The starting design is a nanobody directed at the Up-regulated in Daf-2 domain-containing protein of Pseudoalteromonas. All structures here are computed, and each effect reflects a model's assessment of the interface rather than a measurement.

Target sequence: MSKGNLNVSITNLTGETIYDVSFLHNYKNDAYNEGRTATIEKGETIGVGEVTFWTESENDAANFWWVQFEHFETYYASQLGKFNCELTIDDKTSDGAVRIIVTLDEMTVTPPVSDPKSTKIKATKR

Starting nanobody: QVQLQESGGGLVQAGGSLRLSCTVSGRLRGAFTIGWFRQAAGKGREFVAAMSWEDGETYHTDSVKGRFTISKDSAKNTMYLQMNSLKPEDTAVYYCAHSRFPFLFGKEGIYDNWGQGTQVTVSS

Computed backbone of the complex, before any changes:
């Protein structure tokens, strides 16, 4: 088990500019990382921060991801605390970045080496 | 900007009850959490309880579980902390705080906006 740190970007594939963009990553209850940007124009990729993580067996890994943004005054977010996309030692040593891709109904987390995983995004009732 | 104002503190005998209020004003955007923290004289600030506003999920620290209950009145943008079976060790200044993150209830660093606090004193 070893410590890693990777840069994170968000790519906006919603078809419109999004605002008040946030991501959260947490590793079990030991660490969390957050990042923000005021706007991402349609089709653009913006670096939003970095994540600290540890590599361990696939049964013990607990890298959880969450995103939220505003689109036409409605907030969209991924599901609370339920989405896991693991990071591996190969991701740690790659010098690449984690790319988060958002649409209005899906977040995809793409590690630099490991397979991507996706989860649903839903409008919040505000 | 989000602003918070606590009320309802006071002096109460052990075994008694108080209800604290946290009125939230300003632009409430997206999913968020309102949490309660407390700070006894000479101690660090500690987490008490929180609610994720939209879905109503709650979390309480072990020492208050079963005795304290969080509720809300969405029409008034007010969260309540009902404190029952109060003990002298519950004596503290109680703060409410707002976080834009919906699930890191006890992580003080994610709360961006804080009230000024209300004193609760429990006599033995």
């Amino acid at each position: 088990m070893s410590k890693g740190n990777l840069n994170v970007s968000i790519t906006n594939l919603t078809g419109e500019t999004i605002y008040d963009v946030s991501f959260l990553h947490n590793y079990k209850n030991d660490a969390y990382n957050e990042g923000r940007t005021a706007t991402i124009e349609k089709g653009e990729t913006i670096g939003v921060g970095e994540v600290t993580f540890w590599t361990e067996s696939e049964n013990d890994a607990a890298n959880f991801w969450w995103v939220q943004f505003e689109h036409f005054e409605t907030y969209y977010a991924s599901q609370l605390g339920k989405f896991n996309c693991e990071l591996t030692i190969d991701d740690k040593t790659s010098d690449g970045a984690v790319r988060i891709i958002v649409t209005l109904d899906e977040m995809t987390v793409t590690p630099p080496v490991s397979d991507p995983k996706s989860t649903k995004i839903k409008a919040t009732k505000r | 900007q989000v602003q918070l104002q606590e009320s309802g503190g006071g002096l109460v005998q052990a075994g008694g009850s108080l209800r604290l209020s946290c009125t939230v004003s300003g632009r409430l955007r997206g999913a968020f959490t309102i949490g309660w923290f407390r700070q006894a004289a000479g101690k660090g600030r500690e987490f008490v309880a929180a609610m994720s506003w939209e879905d109503g999920e709650t979390y309480h620290t072990d020492s208050v579980k079963g005795r304290f209950t969080i509720s809300k009145d969405s029409a008034k943008n007010t969260m309540y902390l009902q404190m029952n079976s109060l003990k002298p060790e519950d004596t503290a200044v109680y703060y409410c705080a707002h976080s834009r993150f919906p699930f890191l209830f006890g992580k003080e660093g994610i709360y961006d906006n804080w009230g000024q606090g209300t004193q609760v004193t429990v006599s033995s």

Numbering is sequential along each chain, not by an antibody scheme. The binder's CDR3 lies across target strands, with Phe101, Pro102 and Phe103 covering a hydrophobic patch formed by the target's Leu24, Trp66 and Leu80. From CDR1, Arg29 forms salt bridges with target Asp20 and Glu70, while Glu54 of CDR2 meets the target's C-terminal end. Each candidate is built on and compared with the incumbent, the best design so far. Changes always refer to binder residues.

Candidate 1 is p.Pro102Trp, in CDR3, where the proline rests against target Trp66 and Leu80. It ranks worse than the starting design. The model cannot place this nanobody reliably, so no new contacts can be read. A large indole may not fit the proline's space while the rest of the binder stays as it is.

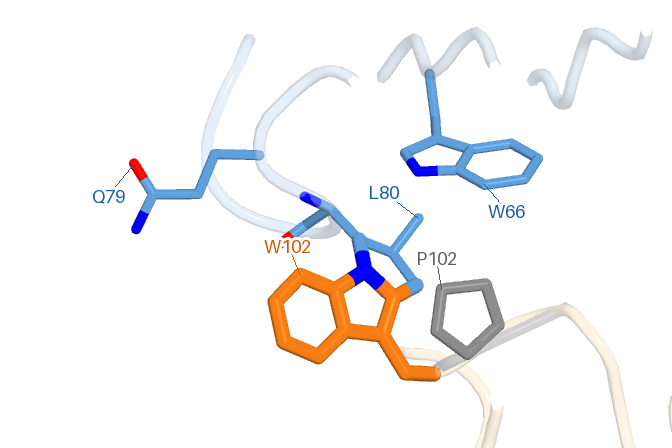
Close-up of p.Pro102Trp near target Trp66, Gln79 and Leu80, with the old side chain gray, the new one orange and target residues blue. The close-ups each come from a single predicted structure, whose polar contacts are dashed; the text counts only contacts that most of the models share.

Candidate 2 combines p.Trp53Tyr + p.Arg100Asp + p.Gly109Tyr. Trp53 in CDR2 grazes target Arg126. In CDR3, Arg100 lies against the similarly charged target Arg36, and Gly109 brushes Tyr32. The combination is predicted to impair binding, and its placement is uncertain. Aspartate might seem a natural partner for Arg36, but the target's acidic Asp20 and Glu34 could offset that attraction.

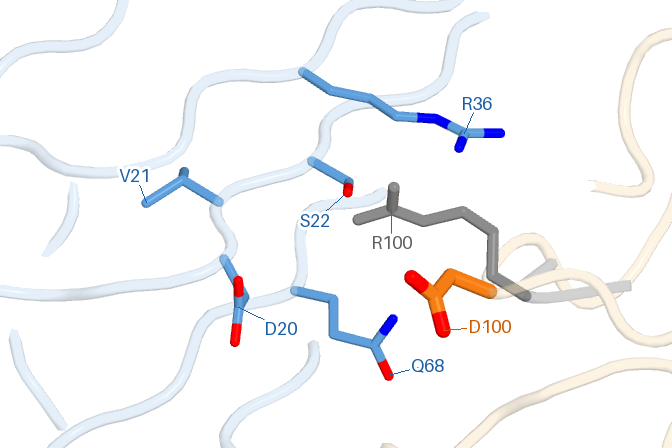
The p.Arg100Asp change with target Asp20, Ser22, Arg36 and Gln68.

Candidate 3 carries p.Arg29Phe + p.Phe32Leu + p.Pro102Asp. Besides its salt bridges, Arg29 hydrogen-bonds to target Tyr75; Phe32, also in CDR1, leans on Arg126, and Pro102 sits on the hydrophobic patch. A weaker binder is expected, with no dependable binding geometry. Removing salt bridges and putting a carboxylate on a nonpolar surface are both plausible costs.

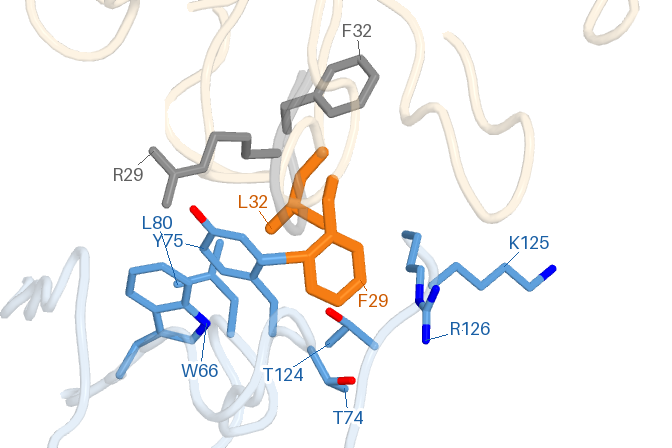
The p.Arg29Phe and p.Phe32Leu changes with target Tyr75, Thr124 and Arg126.

Candidate 4 is p.Gly30Lys. This CDR1 glycine makes only glancing contact with target Gln68, Tyr75, Thr124 and Arg126. The change is predicted to diminish binding. The complex is too uncertain to interpret, though in this arrangement a long cationic side chain may be crowded or lie too near Arg126.

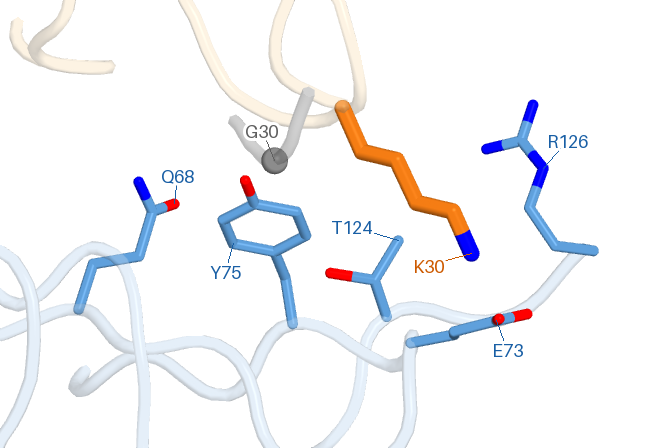
The p.Gly30Lys change among target Gln68, Glu73, Tyr75, Thr124 and Arg126.

Candidate 5, p.Phe103Gly, alters the CDR3 ring that contacts target Leu24, Trp66 and Leu80. It ranks worse, and the model finds no convincing way to dock it. Glycine probably leaves the patch uncovered and loosens the loop. Because the change is made alone, it is direct evidence that the model favors this phenylalanine.

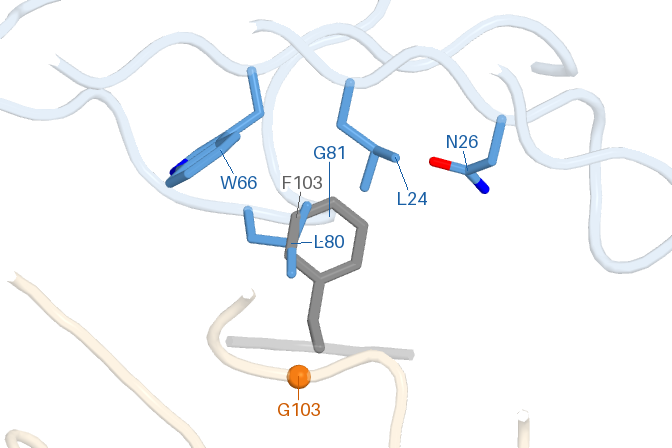
The p.Phe103Gly change beside target Leu24, Trp66 and Leu80.

Candidate 6 joins p.Glu54Arg + p.Arg100Leu + p.Phe103Thr. Glu54 touches target Thr124 and Lys125 and hydrogen-bonds to the latter's backbone; Arg100 adjoins Arg36, and Phe103 covers the patch. Predicted binding is impaired, with no trustworthy placement. Losing the ring at 103 could be enough, and an arginine near the target's basic tail may add repulsion.

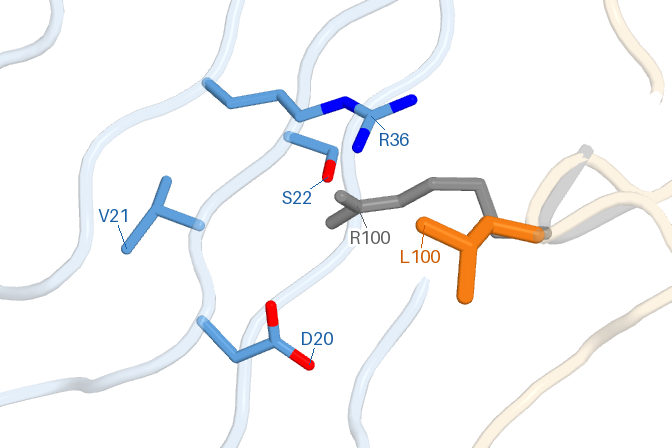
The p.Arg100Leu change, with the variant superimposed on the earlier design's pose, near target Asp20, Ser22 and Arg36.

Candidate 7 is p.Asp112Gly, toward the end of CDR3, where the aspartate has no lasting contact with the target. This one ranks better and becomes the incumbent, so Gly112 is carried forward. The glycine makes no consistent contact either, leaving the gain unexplained by its own interactions. Added flexibility or removal of a charge might let the loop settle differently.

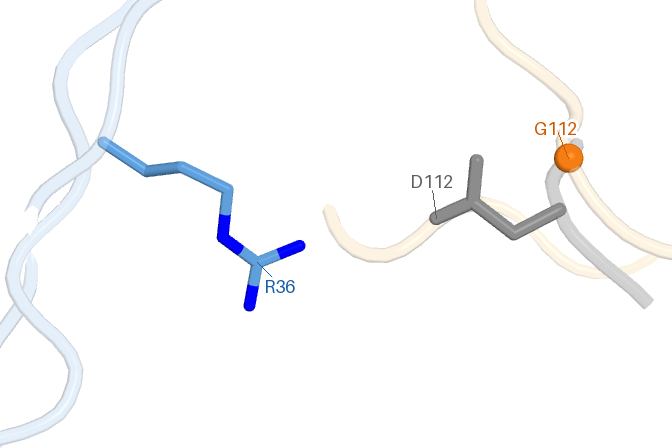
The p.Asp112Gly change, shown with target Arg36.

Candidate 8 pairs p.Phe105Tyr + p.Gly109Arg, both in CDR3. In the incumbent, Phe105 has no persistent partner, while the Gly109 backbone hydrogen-bonds to target Tyr32. The pair is expected to make a weaker binder. No reliable complex emerges; perhaps a side chain at 109 disturbs a backbone shape that glycine allows, although the added hydroxyl at 105 cannot be excluded.

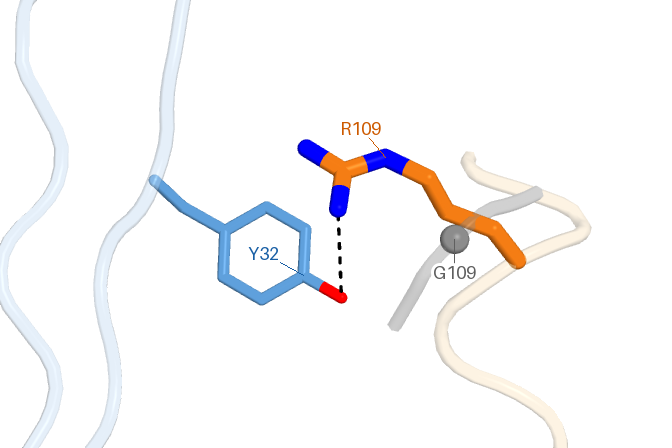
The p.Gly109Arg change next to target Tyr32.

Candidate 9 applies p.Pro102Trp to the Gly112 incumbent, whose proline still contacts target Trp66 and Leu80. It ranks far worse, again without a credible placement. Gly112 apparently does not suffice to accommodate the larger ring.

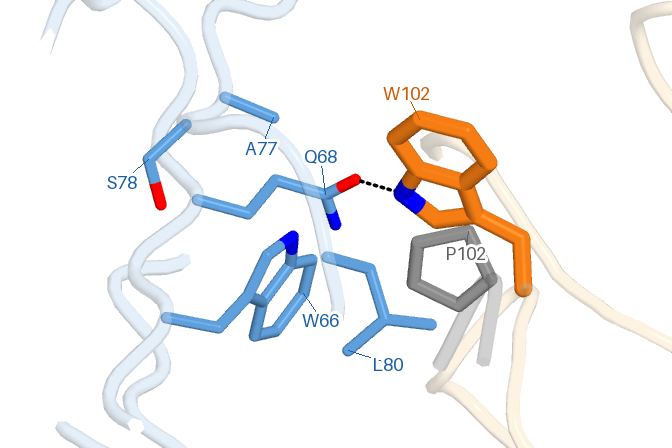
The p.Pro102Trp change with target Trp66, Gln68, Ala77 and Leu80.

Candidate 10 is p.Gly30Lys + p.Phe101Trp + p.Gly109Ala. Gly30 skims target Gln68, Tyr75 and Thr124; Phe101 in CDR3 nestles against Leu24, Glu34 and Trp66; Gly109 has its backbone bond to Tyr32. The set is predicted to diminish binding sharply, and the docking is unresolved. All three changes add bulk, so crowding is possible, but no single one can be blamed.

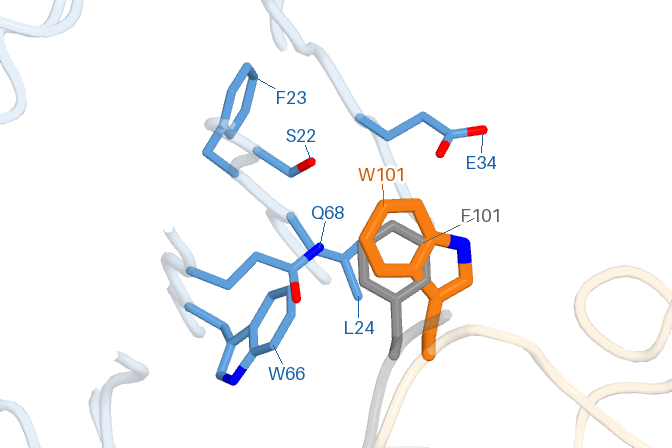
The p.Phe101Trp change with target Ser22, Leu24, Glu34 and Trp66.

Candidate 11 brings together p.Phe101Leu + p.Lys107Arg + p.Ile110Phe, all in CDR3. Phe101 occupies its site by target Leu24, Lys107 hydrogen-bonds to the backbone of Asn29 and Asp30, and Ile110 touches Tyr32. A much weaker binder is expected, and the model cannot settle on its position. Each change keeps the residue's general chemistry, which suggests that shape matters along this loop.

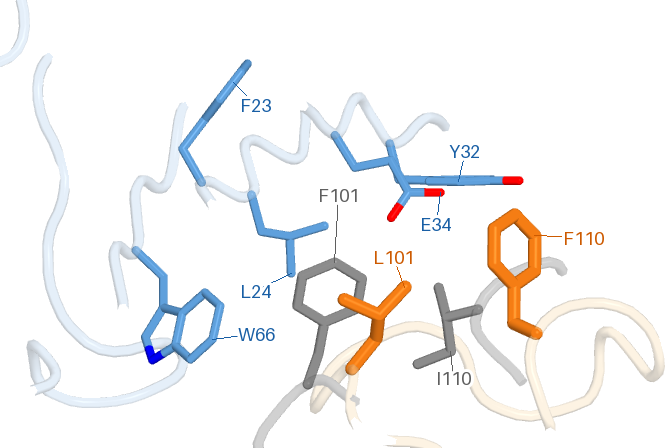
The p.Phe101Leu and p.Ile110Phe changes near target Leu24, Tyr32, Glu34 and Trp66.

Candidate 12 is p.Lys107Met, replacing the lysine that rests on target Asp30 and bonds to the backbone there and at Asn29. It ranks worse, with an uncertain placement. Methionine has similar reach but no amino group, so it presumably forfeits those hydrogen bonds without compensation in this arrangement.

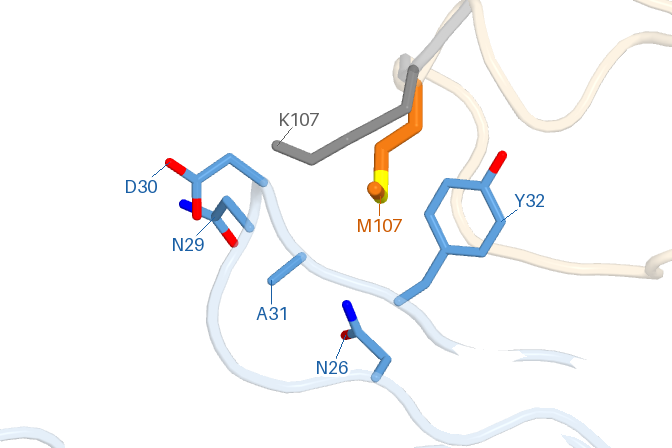
The p.Lys107Met change near target Asn29, Asp30 and Tyr32.

Candidate 13 carries p.Gly30Tyr + p.Arg100Trp. Gly30 lies lightly against target Gln68, Tyr75 and Thr124. Arg100, still beside Arg36, now has a hydrogen bond to Ser22 and a salt bridge with Glu34. The prediction is greatly impaired binding, with no well-defined complex. Tryptophan cannot keep the salt bridge, which may matter more than relieving repulsion from Arg36; the tyrosine could also contribute.

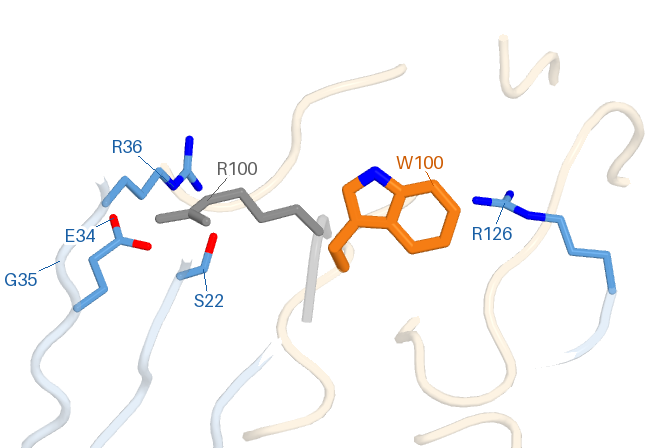
The p.Arg100Trp change with target Ser22, Glu34 and Arg36.

Candidate 14 carries p.Gly30Leu + p.Glu54Leu + p.Pro102Trp. Gly30 has its faint contacts around target Tyr75, Glu54 meets Thr124 and Lys125, and Pro102 lies on Trp66 and Leu80. The combination is predicted to boost binding greatly, and all three changes pass into the new incumbent.

The nanobody now sits differently. Leu30 contacts target Tyr75 and Arg126, and Leu54 contacts Tyr75 and Thr124. Trp102 lies along Gln68, Phe69, Glu70 and Tyr75, hydrogen-bonding through its backbone to Gln68 and also to the backbone of Tyr76. Binder Asp55 and Glu57 gain salt bridges with target Lys122, while binder Phe101 leaves Trp66 and Ala31 trades its bond to Gln68 for contact with Tyr75. Since the tryptophan alone ranks far worse on the same background, one or both leucines probably enable an arrangement that has room for it, with nonpolar side chains gathered around Tyr75.

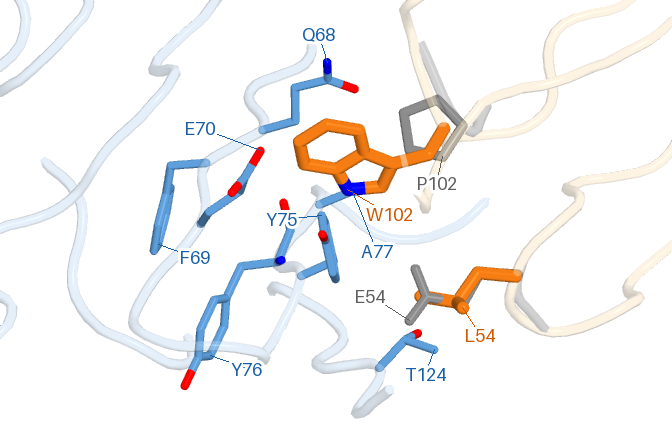
The p.Pro102Trp and p.Glu54Leu changes, with the old binder superimposed on the new pose, near target Gln68, Phe69, Glu70, Tyr75 and Thr124.

Candidate 15 is p.Leu54Phe + p.Gly109Tyr. Leu54 sits against target Tyr75 and Thr124, and Gly109 now only brushes Tyr32. It ranks far worse. Phe54 keeps the leucine's partners and adds Arg126, and Tyr109 touches Tyr32 and hydrogen-bonds to Asn26. Binder Leu104 reaches target Trp66, but Phe103 loses Leu24 and Ala77, and Phe105 loses Tyr32. The larger rings may gain their contacts at the expense of how well CDR3 is seated.

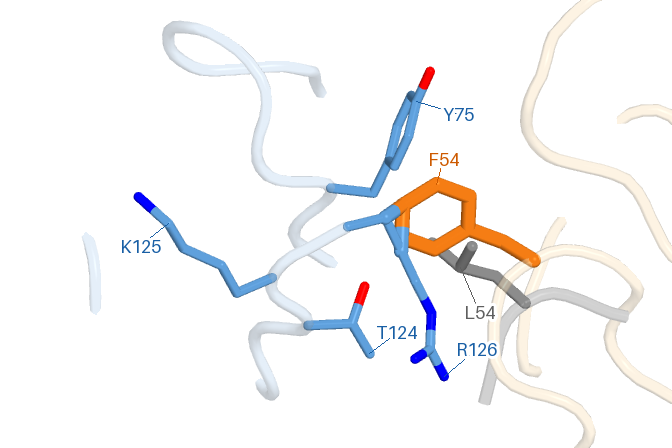
The p.Leu54Phe change with target Tyr75, Thr124, Lys125 and Arg126.

Candidate 16 is p.Leu30Lys + p.Lys107Met. Leu30 contacts target Tyr75 and Arg126, and Lys107 now lies against Tyr32. The pair is predicted to improve binding, and both changes enter the incumbent.

Lys30 forms a salt bridge with Glu73 in a target loop, while Met107 touches both Tyr32 and Trp66. Binder Phe101, Leu104 and Phe105 gain contacts with target Phe23, Trp66 and Leu80, respectively, although the Lys122 salt bridges and Trp102's bond to Tyr76 disappear. Lys30 and Met107 each ranked worse alone before the nanobody moved. The likely difference is their surroundings: position 30 can reach an acid, and position 107 faces aromatic rings with no backbone bonds to give up. Their separate contributions are unknown.

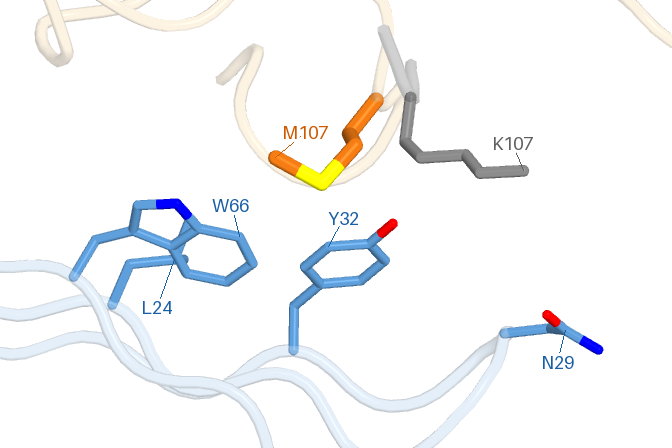
The p.Lys107Met change with target Leu24, Asn29, Tyr32 and Trp66.

Candidate 17 combines p.Arg100His + p.Phe103Val + p.Phe105Thr. Arg100 bonds to target Ser22, Glu34 and Gln68 and adjoins Arg36; Phe103 spans Trp66, Gln68, Ala77 and Gln79; Phe105 touches Leu80. It is expected to be a far weaker binder. His100 keeps the backbone bond to Gln68 and hydrogen-bonds to Arg36, but loses Ser22 and Glu34. Val103 reaches only Trp66 and Leu80, Thr105 has no stable partner, and Leu104 leaves Trp66. Trp102 regains its bond to Tyr76 and Ile110 meets Leu24, apparently too little to offset the lost salt bridge and aromatic coverage.

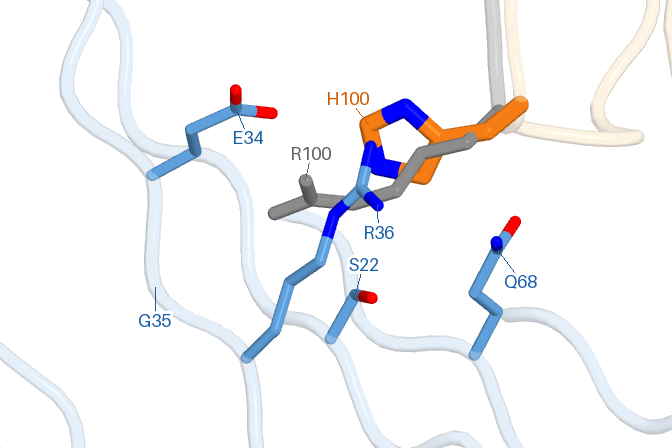
The p.Arg100His change with target Ser22, Glu34, Arg36 and Gln68.

The best design overall is candidate 16, which differs from the start by p.Gly30Lys + p.Glu54Leu + p.Pro102Trp + p.Lys107Met + p.Asp112Gly. It ranks far better than the starting design, and its interface is predicted with confidence.

Final nanobody: QVQLQESGGGLVQAGGSLRLSCTVSGRLRKAFTIGWFRQAAGKGREFVAAMSWLDGETYHTDSVKGRFTISKDSAKNTMYLQMNSLKPEDTAVYYCAHSRFWFLFGMEGIYGNWGQGTQVTVSS

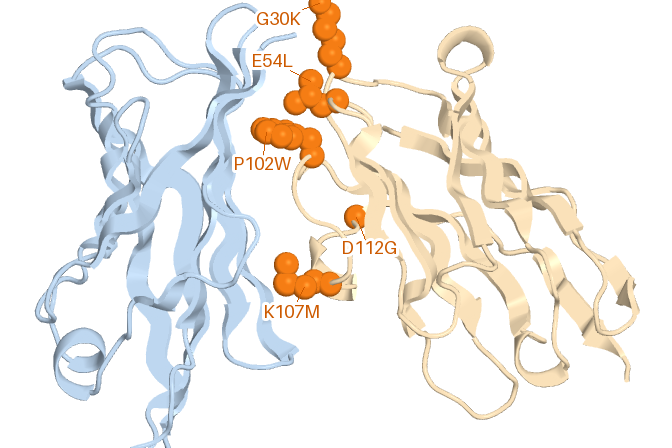
The whole final complex, with the target pale blue, the binder pale orange and side chains that differ from the start as orange spheres.

For this target, the predictions favor a largely hydrophobic CDR3 spread over the strands. Binder Phe101 sits by target Phe23 and Leu24, and Trp102 lies on Tyr75, Ala77 and Thr124 while hydrogen-bonding to Gln68. Phe103, Leu104, Phe105 and Met107 together cover Trp66, Leu80 and Tyr32. Small nonpolar or aliphatic side chains, Ala31 and Leu54, complete the contact with Tyr75. Around this core, the favored design offers positive side chains to target acids: Arg29 to Asp20, Lys30 to Glu73, and Arg100 to Glu34 despite the nearby Arg36. Glycine is preferred to aspartate at 112, without a contact to explain it.

The predictions disfavor stripping the ring from position 103. Every candidate that replaces Arg100, Phe101 or Gly109 also ranks worse, though always alongside other changes. Lys30, Trp102 and Met107 should not be transplanted singly into the starting arrangement, since the predictions favor them only in combination with other changes, once the nanobody sits differently on the target.